Target, an anti-sigma factor antagonist from Nonomuraea: MSPLILSCRELPGGVLITVAGELDSSNSDKLQTYAERYCRLGADMVLDLHGLTFLDSRGLHVLLRLQAAVRAQGGVLRLADVQELPARVLEITGVRQALVIEPDVRQAIAAMRERRPDDARLPGGR

Starting binder, a nanobody (VHH): DVQLVESGGGLVQAGGSLRLSCAASGFTYDDSFMYWGRQAPGKGREWVSGILSEIGYIAYASSVKGRFTISRDNAKNTLYLQMNNLKPEDTALYYCAKPALTRSLIHYWGQGTQVTVSS

Here is the predicted structure of the unmutated complex.
Amino acid sequence: MSPLILSCRELPGGVLITVAGELDSSNSDKLQTYAERYCRLGADMVLDLHGLTFLDSRGLHVLLRLQAAVRAQGGVLRLADVQELPARVLEITGVRQALVIEPDVRQAIAAMRERRPDDARLPGGR
Amino acid sequence: DVQLVESGGGLVQAGGSLRLSCAASGFTYDDSFMYWGRQAPGKGREWVSGILSEIGYIAYASSVKGRFTISRDNAKNTLYLQMNNLKPEDTALYYCAKPALTRSLIHYWGQGTQVTVSS
Repeated sequence: MSPLILSCRELPGGVLITVAGELDSSNSDKLQTYAERYCRLGADMVLDLHGLTFLDSRGLHVLLRLQAAVRAQGGVLRLADVQELPARVLEITGVRQALVIEPDVRQAIAAMRERRPDDARLPGGR
Repeated sequence: DVQLVESGGGLVQAGGSLRLSCAASGFTYDDSFMYWGRQAPGKGREWVSGILSEIGYIAYASSVKGRFTISRDNAKNTLYLQMNNLKPEDTALYYCAKPALTRSLIHYWGQGTQVTVSS
């Protein structure tokens, strides 16, 4: 099993999950199960990916499923500090355009605070 | 050997439709990701549409969204691109690709099939 280290920190309005190591078929269920515990009504989720060095198709699946789960609860999933190789995988596959990606954790948290979790639904065009 | 063979291109009038096929061999088709790209004369390669087969995830370039539909038939190891409401700007060599999503990110490419859209 490829090493995958997970930790979390609660935020006002959501959670920050730090993901370090390699995300592949041998460990993708671990991330899925871990993150689902924090999918709750109206809660946003930020993934800090500064320590994620590799991502394959199973990892992409988990990211997309987490996004769907967070959206179903009224929140937004944001990826922060995506490294070069995972970023290339996201770009090549076209998955990057489906995800909300911020340059770093500070900017991801700022974006979360600017968006009221329940205002995203038809904000009146502004 | 991984091989990708495109077919279904041709000459069509603006507003018309074509369906491209990409026959794949040399790997298990349930392998994860494939996409269509195109290259117009004198221009660089443009990513058009991709599909991540395990989860049915599909993405389109903004220039083709709503007009093109990607699909695959796992039993036939075949990737399709249904192109509707074609425009002269869609004129290009269309190719399918399979990136090996490994640490090296090596791509396998087909030779392409020409699509020409007349006004």

The site comprised a largely hydrophobic helical surface (target Leu60, Leu64, Leu85, Val89, Ile92, Thr93 and Val95) and nearby residues including target Glu22, Phe54, Asp56, Ser57 and Gln97. Numbering is sequential along each chain rather than by an antibody scheme, and residues not marked as the target's belong to the binder. All structures and binding effects described here were computed, not measured.

## Mutant 1

In the starting binder, alanine in place of Phe33 with phenylalanine in place of Leu101 was predicted to boost binding. Ala33, in CDR1, gave up most of its contact with target Thr93. Phe101, in CDR3, kept the leucine's contacts with target Ser57, Val89 and Thr93 and also reached target Asp56, while Tyr57 gained a hydrogen bond to the target Gly94 backbone. The larger ring may have covered the surface better, although neither mutation was tested alone. This mutant became the running best.

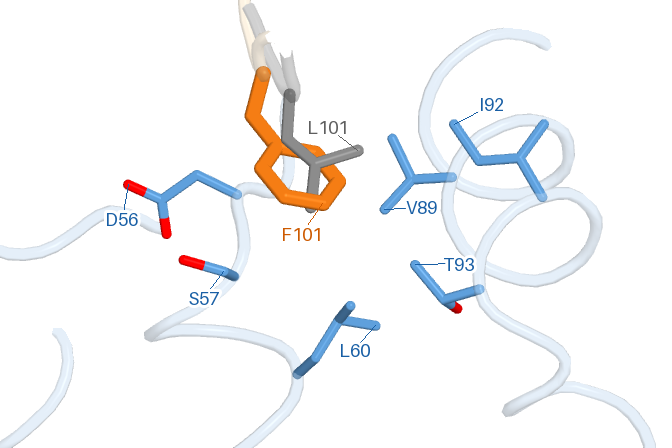
Phenylalanine (orange, new) in place of Leu101 (gray, old), with target residues including Asp56, Ser57, Val89 and Thr93 in blue. These views use one predicted model apiece and draw its polar contacts as dashes; the text goes by what most predictions agree on, which may be fewer bonds.

## Mutant 2

With isoleucine in place of Tyr57 and tyrosine in place of Leu105, binding was expected to be far poorer than for the running best. Tyr57, in CDR2, had rested against target Leu64, Gly94, Val95 and Ala98, and Leu105, in CDR3, against target Leu85, Arg88, Val89 and Ile92. No reliable complex emerged, so a poor fit at either patch could only be inferred.

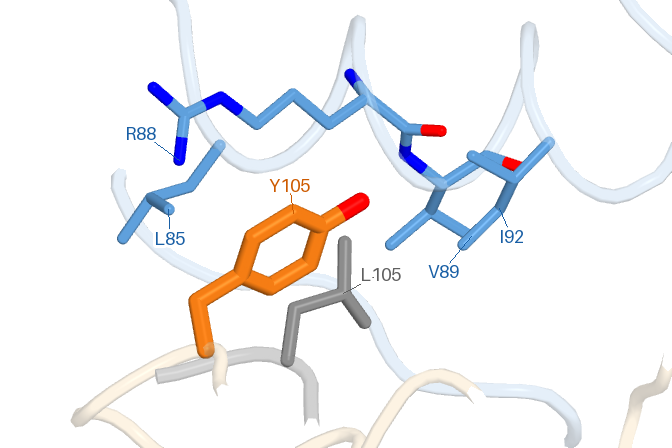
Tyrosine in place of Leu105, with target Leu85, Arg88, Val89 and Ile92.

## Mutant 3

Methionine in place of Tyr57 with tyrosine in place of His107 was evaluated, and the prediction was strongly unfavorable. The mutant could not be placed with confidence. Methionine lacked the flat ring and hydroxyl of Tyr57, while the second mutation enlarged a CDR3 side chain that had touched target Ile92.

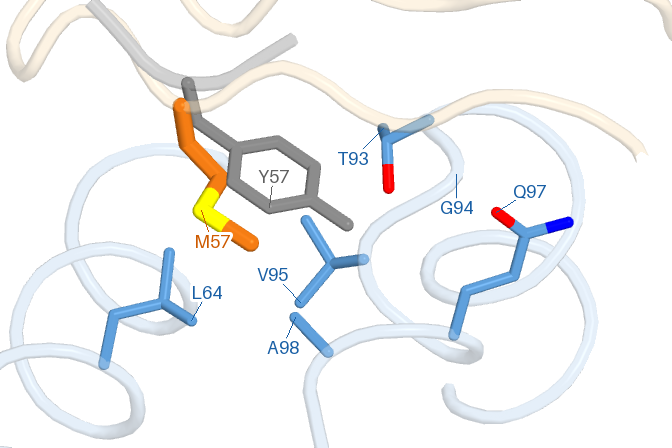
Methionine in place of Tyr57, with target Leu64, Gly94, Val95 and Ala98.

## Mutant 4

Glutamine in place of Leu52 with threonine in place of Phe101 was predicted to reduce binding sharply. Leu52, in CDR2, had contacted target Leu60 and, like Phe101, target Thr93. Two polar replacements probably weakened this hydrophobic packing, though the modelled arrangement was uncertain.

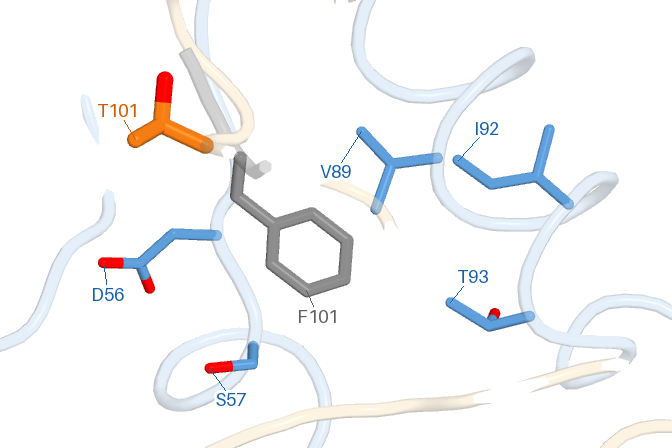
Threonine in place of Phe101, overlaid on the earlier pose, with target Asp56, Ser57, Val89 and Thr93.

## Mutant 5

With tryptophan in place of Pro99 and asparagine in place of Phe101, binding was expected to be comparable. Asn101 exchanged the ring's packing for hydrogen bonds to target Ser57. In the same loop, Pro99 had touched only target Ile92, whereas Trp99 also reached target Phe54, Asp56, Val89 and Thr93. The indole may thus have stood in for the missing phenyl ring. Neither mutation was kept.

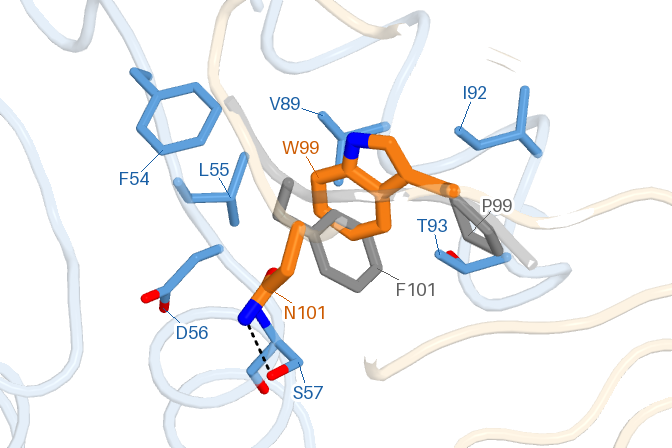
Tryptophan in place of Pro99 and asparagine in place of Phe101, with target Phe54, Ser57, Val89 and Ile92.

## Mutant 6

For valine in place of Phe101 with tyrosine in place of Thr102, the prediction was strongly unfavorable. Thr102 had only grazed target Phe54 and Leu85. Valine may have been too short to span the Phe101 patch, but no dependable structure was available to show this or to exclude crowding by Tyr102.

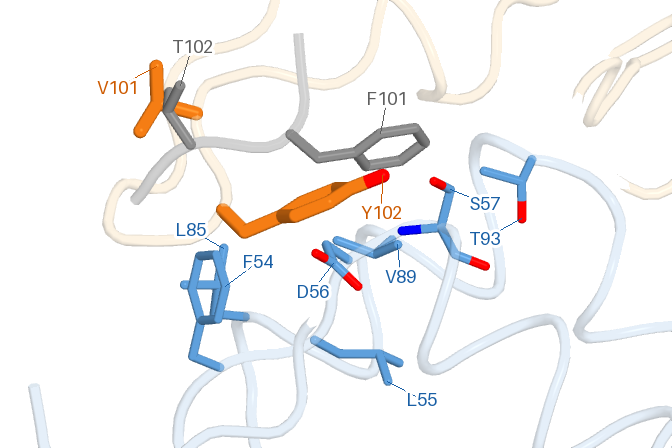
Valine in place of Phe101 and tyrosine in place of Thr102, with target Phe54, Ser57, Leu85 and Val89.

## Mutant 7

Methionine in place of Tyr57 with tryptophan in place of Thr102 greatly reduced predicted binding. The binding geometry was unresolved. Met57 had now fared poorly alongside two different mutations, suggesting that losing the ring beside target Val95 was costly.

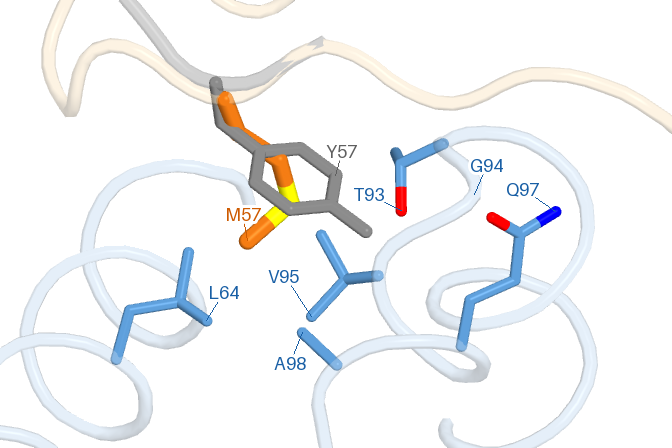
Methionine in place of Tyr57, overlaid on the earlier pose, with target Leu64, Gly94 and Val95.

## Mutant 8

With phenylalanine in place of Tyr57 and lysine in place of Arg103, binding was expected to be better. Phe57 lost the hydrogen bond to target Gly94 but retained the ring's packing, so the hydroxyl appeared dispensable. Lys103, in CDR3, preserved the salt bridge to target Glu22 and the contact with target Phe54, and added target Leu85. Both mutations entered the running best, their separate contributions unknown.

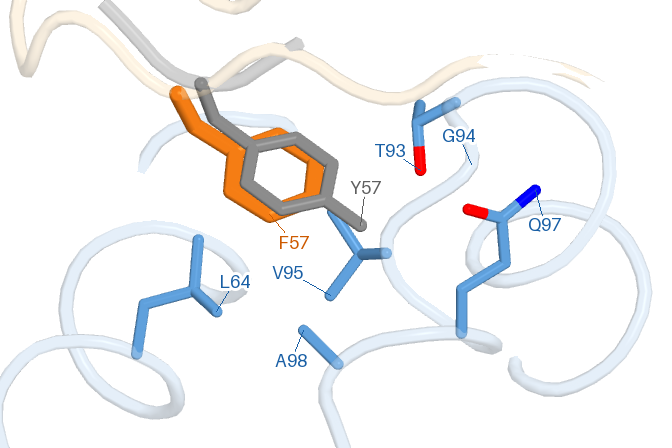
Phenylalanine in place of Tyr57, with target Leu64, Gly94, Val95 and Ala98.

## Mutant 9

Leucine in place of Pro99 with proline in place of Ile106 was evaluated, and the prediction was neutral. Leu99 touched target Ile92 as proline had, and CDR3 position 106 made no lasting contact in either form. Tyr35 gained contact with target Ile92 while Lys103 and Leu105 lost some packing, perhaps an even exchange. The running best was unchanged.

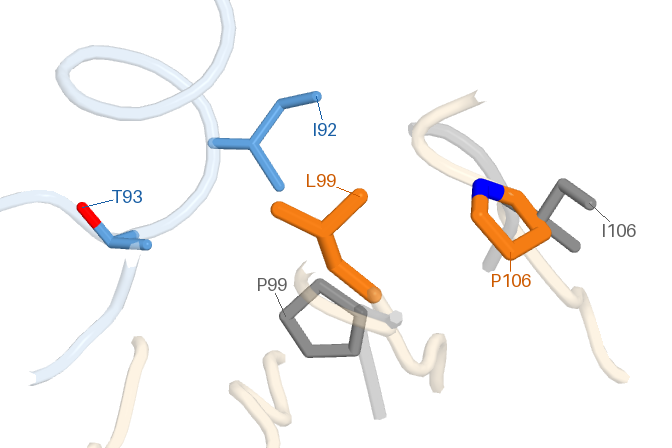
Leucine in place of Pro99 and proline in place of Ile106, with target Ile92 and Thr93.

## Mutant 10

Serine in place of Leu52 with threonine in place of Phe101 was predicted to reduce binding severely. Both original side chains had lain against target Leu60. Small hydroxyl-bearing residues presumably could not cover it, although no trustworthy complex was obtained.

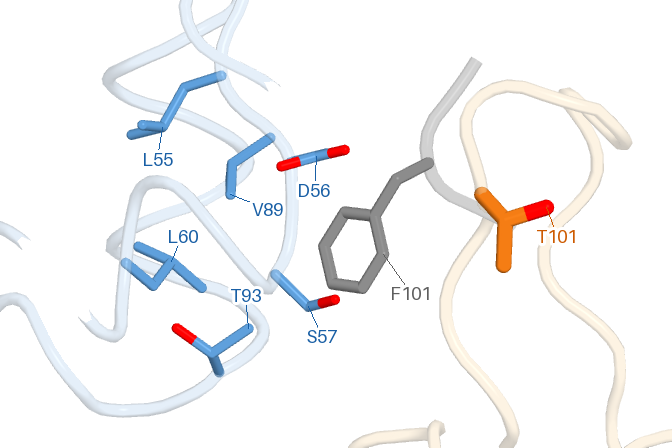
Threonine in place of Phe101, overlaid on the earlier pose, with target Ser57, Leu60 and Val89.

## Mutant 11

With leucine in place of Pro99 and aspartate in place of His107, binding was expected to be comparable. Asp107 scarcely reached target Ile92, which histidine had contacted, but Leu99 stayed against it and Tyr35 joined in, possibly compensating. The pair was not carried forward.

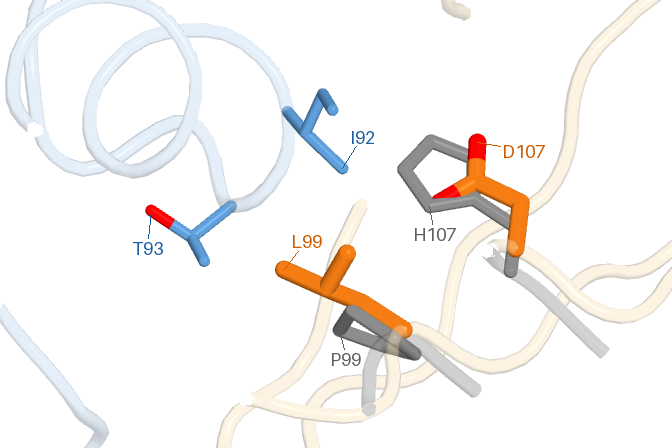
Leucine in place of Pro99 and aspartate in place of His107, with target Ile92 and Thr93.

## Mutant 12

For alanine in place of Asp31 with leucine in place of Phe57, the prediction was strongly unfavorable. The mutant had no well-defined placement. Asp31, in CDR1, had only brushed target Ser57, so the likelier cause was loss of the ring beside target Leu64 and Val95, where hydrophobicity alone seemed insufficient.

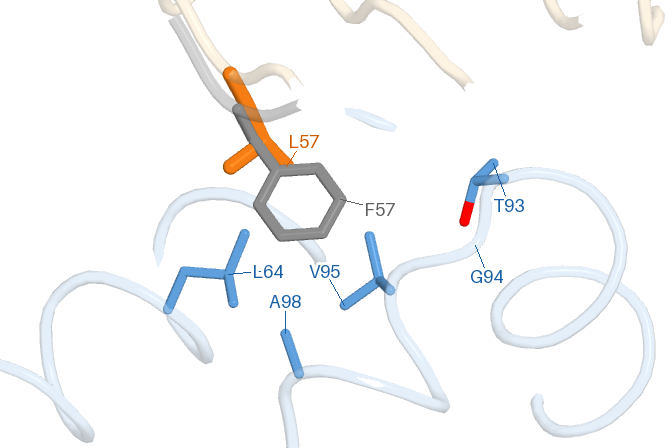
Leucine in place of Phe57, with target Leu64, Gly94, Val95 and Ala98.

## Mutant 13

Serine in place of Ile55 with asparagine in place of Phe101 greatly reduced predicted binding. Ile55, in CDR2, had leaned on target His61, and the new contacts could not be reliably assigned. Unlike mutant 5, this one had no Trp99 that might have replaced the ring's packing.

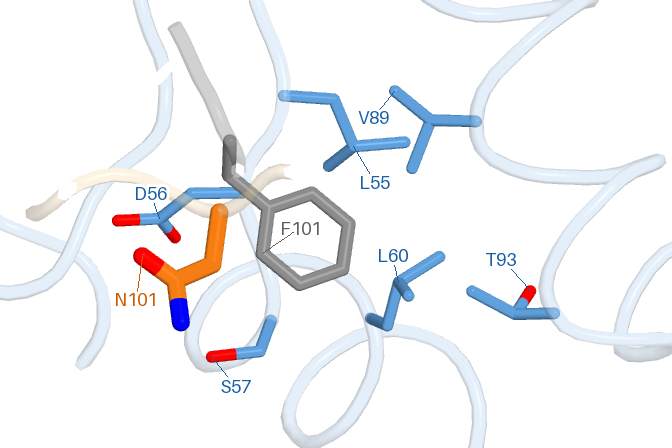
Asparagine in place of Phe101, overlaid on the earlier pose, with target Ser57, Leu60 and Val89.

## Mutant 14

With asparagine in place of both Leu52 and Lys103, binding was expected to be far poorer. No convincing complex formed in the model. Being short, polar and neutral, asparagine was probably a poor partner for target Leu60 and could not reproduce the salt bridge to target Glu22.

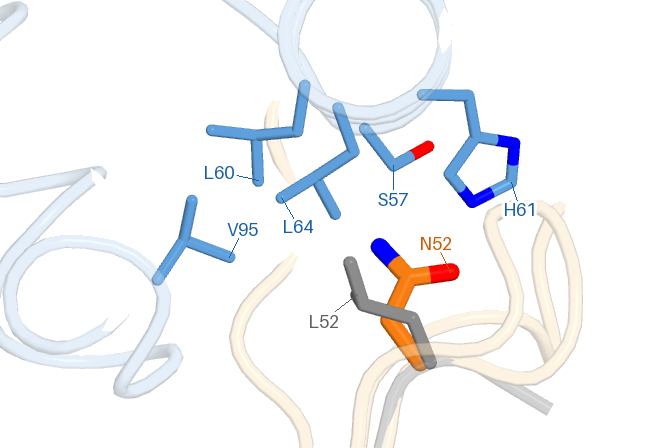
Asparagine in place of Leu52, overlaid on the earlier pose, with target Leu60, His61 and Leu64.

## Mutant 15

Glutamate in place of Met34 with leucine in place of Pro99 was evaluated, and the prediction was strongly favorable. Position 34, in CDR1, made no persistent target contact before or after, and position 99 remained against target Ile92. Tyr35 gained contact with that isoleucine, and Asp31 hydrogen-bonded to target Ser57 despite approaching the like charge of target Asp56. Lys103 and Leu105 lost some packing.

Because two earlier Leu99 mutants had been neutral, Glu34 may have acted indirectly, perhaps by repositioning CDR1, but its own contacts did not explain the gain. Both mutations entered the running best.

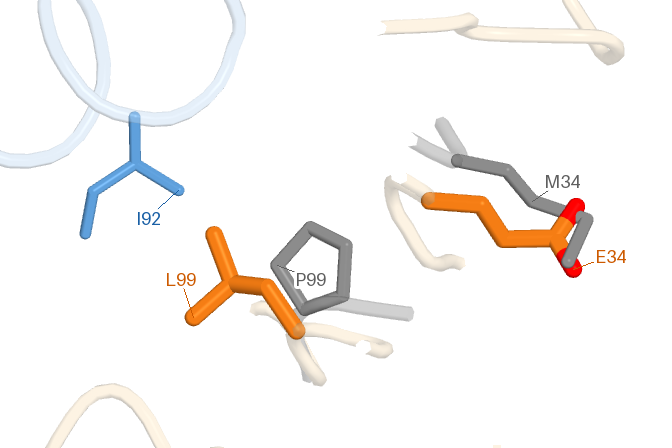
Leucine in place of Pro99 and glutamate in place of Met34, with target Ile92.

## Mutant 16

Glycine in place of Ala59 with glutamate in place of Phe101 was predicted to reduce binding sharply. Gly59, in CDR2, lost alanine's contacts with target Gly94 and Gln97. Glu101 hydrogen-bonded to target Ser57 but gave up the ring's packing and brought a probably repulsive charge near target Asp56. Asp31 traded its bonds to target Ser57 for a salt bridge with target Arg58.

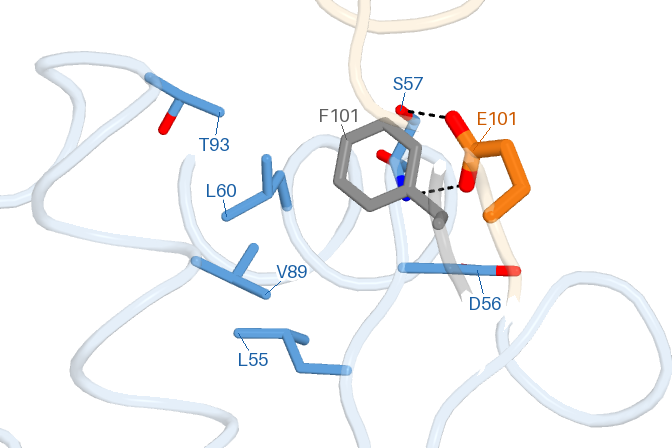
Glutamate in place of Phe101, with target Asp56, Ser57, Leu60 and Val89.

## Mutant 17

With glutamate in place of Asp31 and methionine in place of Ile55, binding was expected to be far poorer. Glu31 lost the hydrogen bonds to target Ser57, Met55 kept target His61 but lost target Leu60, and Ala59 parted from target Gln97. Both mutations were chemically conservative, suggesting that length or branching mattered.

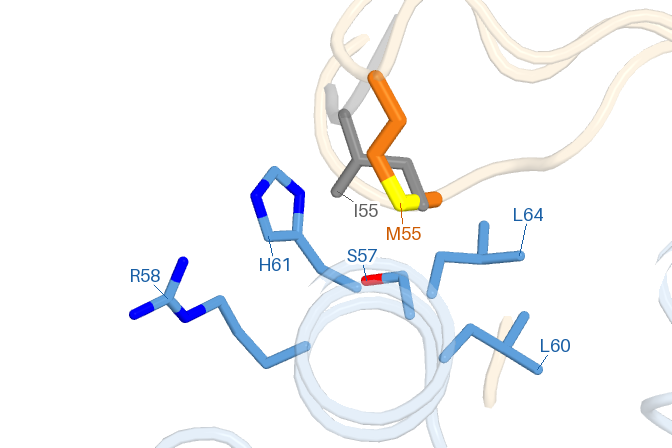
Methionine in place of Ile55, with target Leu60, His61 and Leu64.

## Mutant 18

For leucine in place of Ala59 with phenylalanine in place of Thr102, the prediction was strongly unfavorable. Position 102 still only grazed target Phe54. Leu59 contacted target Val95 instead of target Gly94 and Gln97, and Phe57 lost target Gly94, Val95 and Ala98. The bulkier leucine may have displaced the neighboring ring.

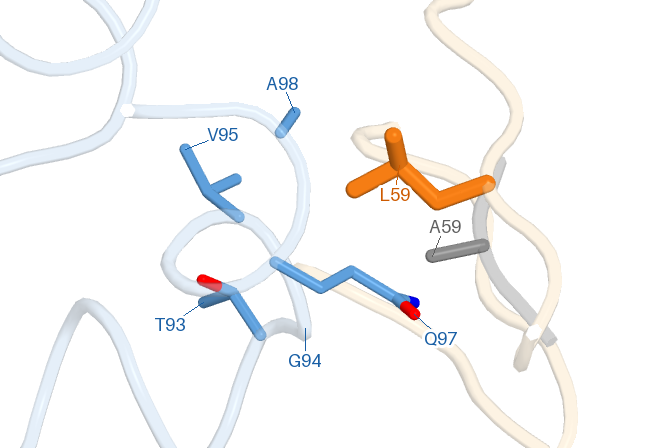
Leucine in place of Ala59, with target Gly94, Val95 and Gln97.

## Final design

Mutant 15 was the best overall: DVQLVESGGGLVQAGGSLRLSCAASGFTYDDSAEYWGRQAPGKGREWVSGILSEIGFIAYASSVKGRFTISRDNAKNTLYLQMNNLKPEDTALYYCAKLAFTKSLIHYWGQGTQVTVSS

It carried Ala33, Glu34, Phe57, Leu99, Phe101 and Lys103. Its interface was modelled with confidence, and its predicted binding was far better than that of the starting nanobody.

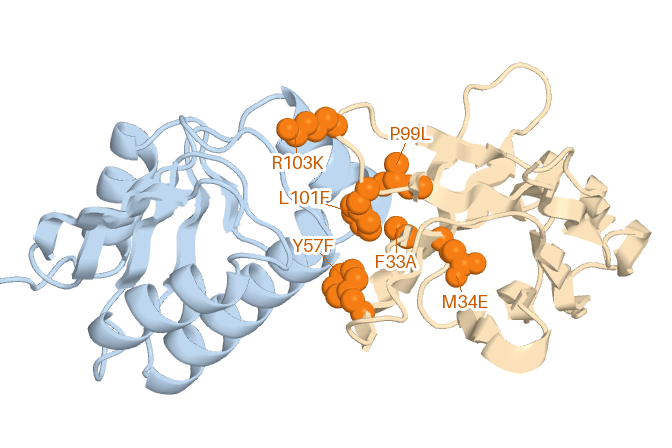
The final complex, with the target in pale blue, the binder in pale orange and side chains differing from the start as orange spheres.

Although mutations were always paired, the predictions pointed to two aromatic anchors. One was phenylalanine or tyrosine at position 57, against target Leu64, Gly94, Val95 and Ala98. The other was Phe101, across target Ser57, Leu60, Val89 and Thr93, whose loss was tolerated only alongside Trp99. Around them, the favored design had hydrophobic Leu52, Ile55 and Leu105, a small alanine at 59, a positive charge at 103 facing target Glu22, and Asp31 hydrogen-bonded to target Ser57. Glu34 and Leu99 were favored as a pair.

The predictions disfavored mutants with non-aromatic residues at 57, polar residues at 52, glycine or leucine at 59, or glutamate at 101 beside target Asp56. Aromatic residues at 102 also appeared only in poor mutants, though always with another mutation that could account for the loss.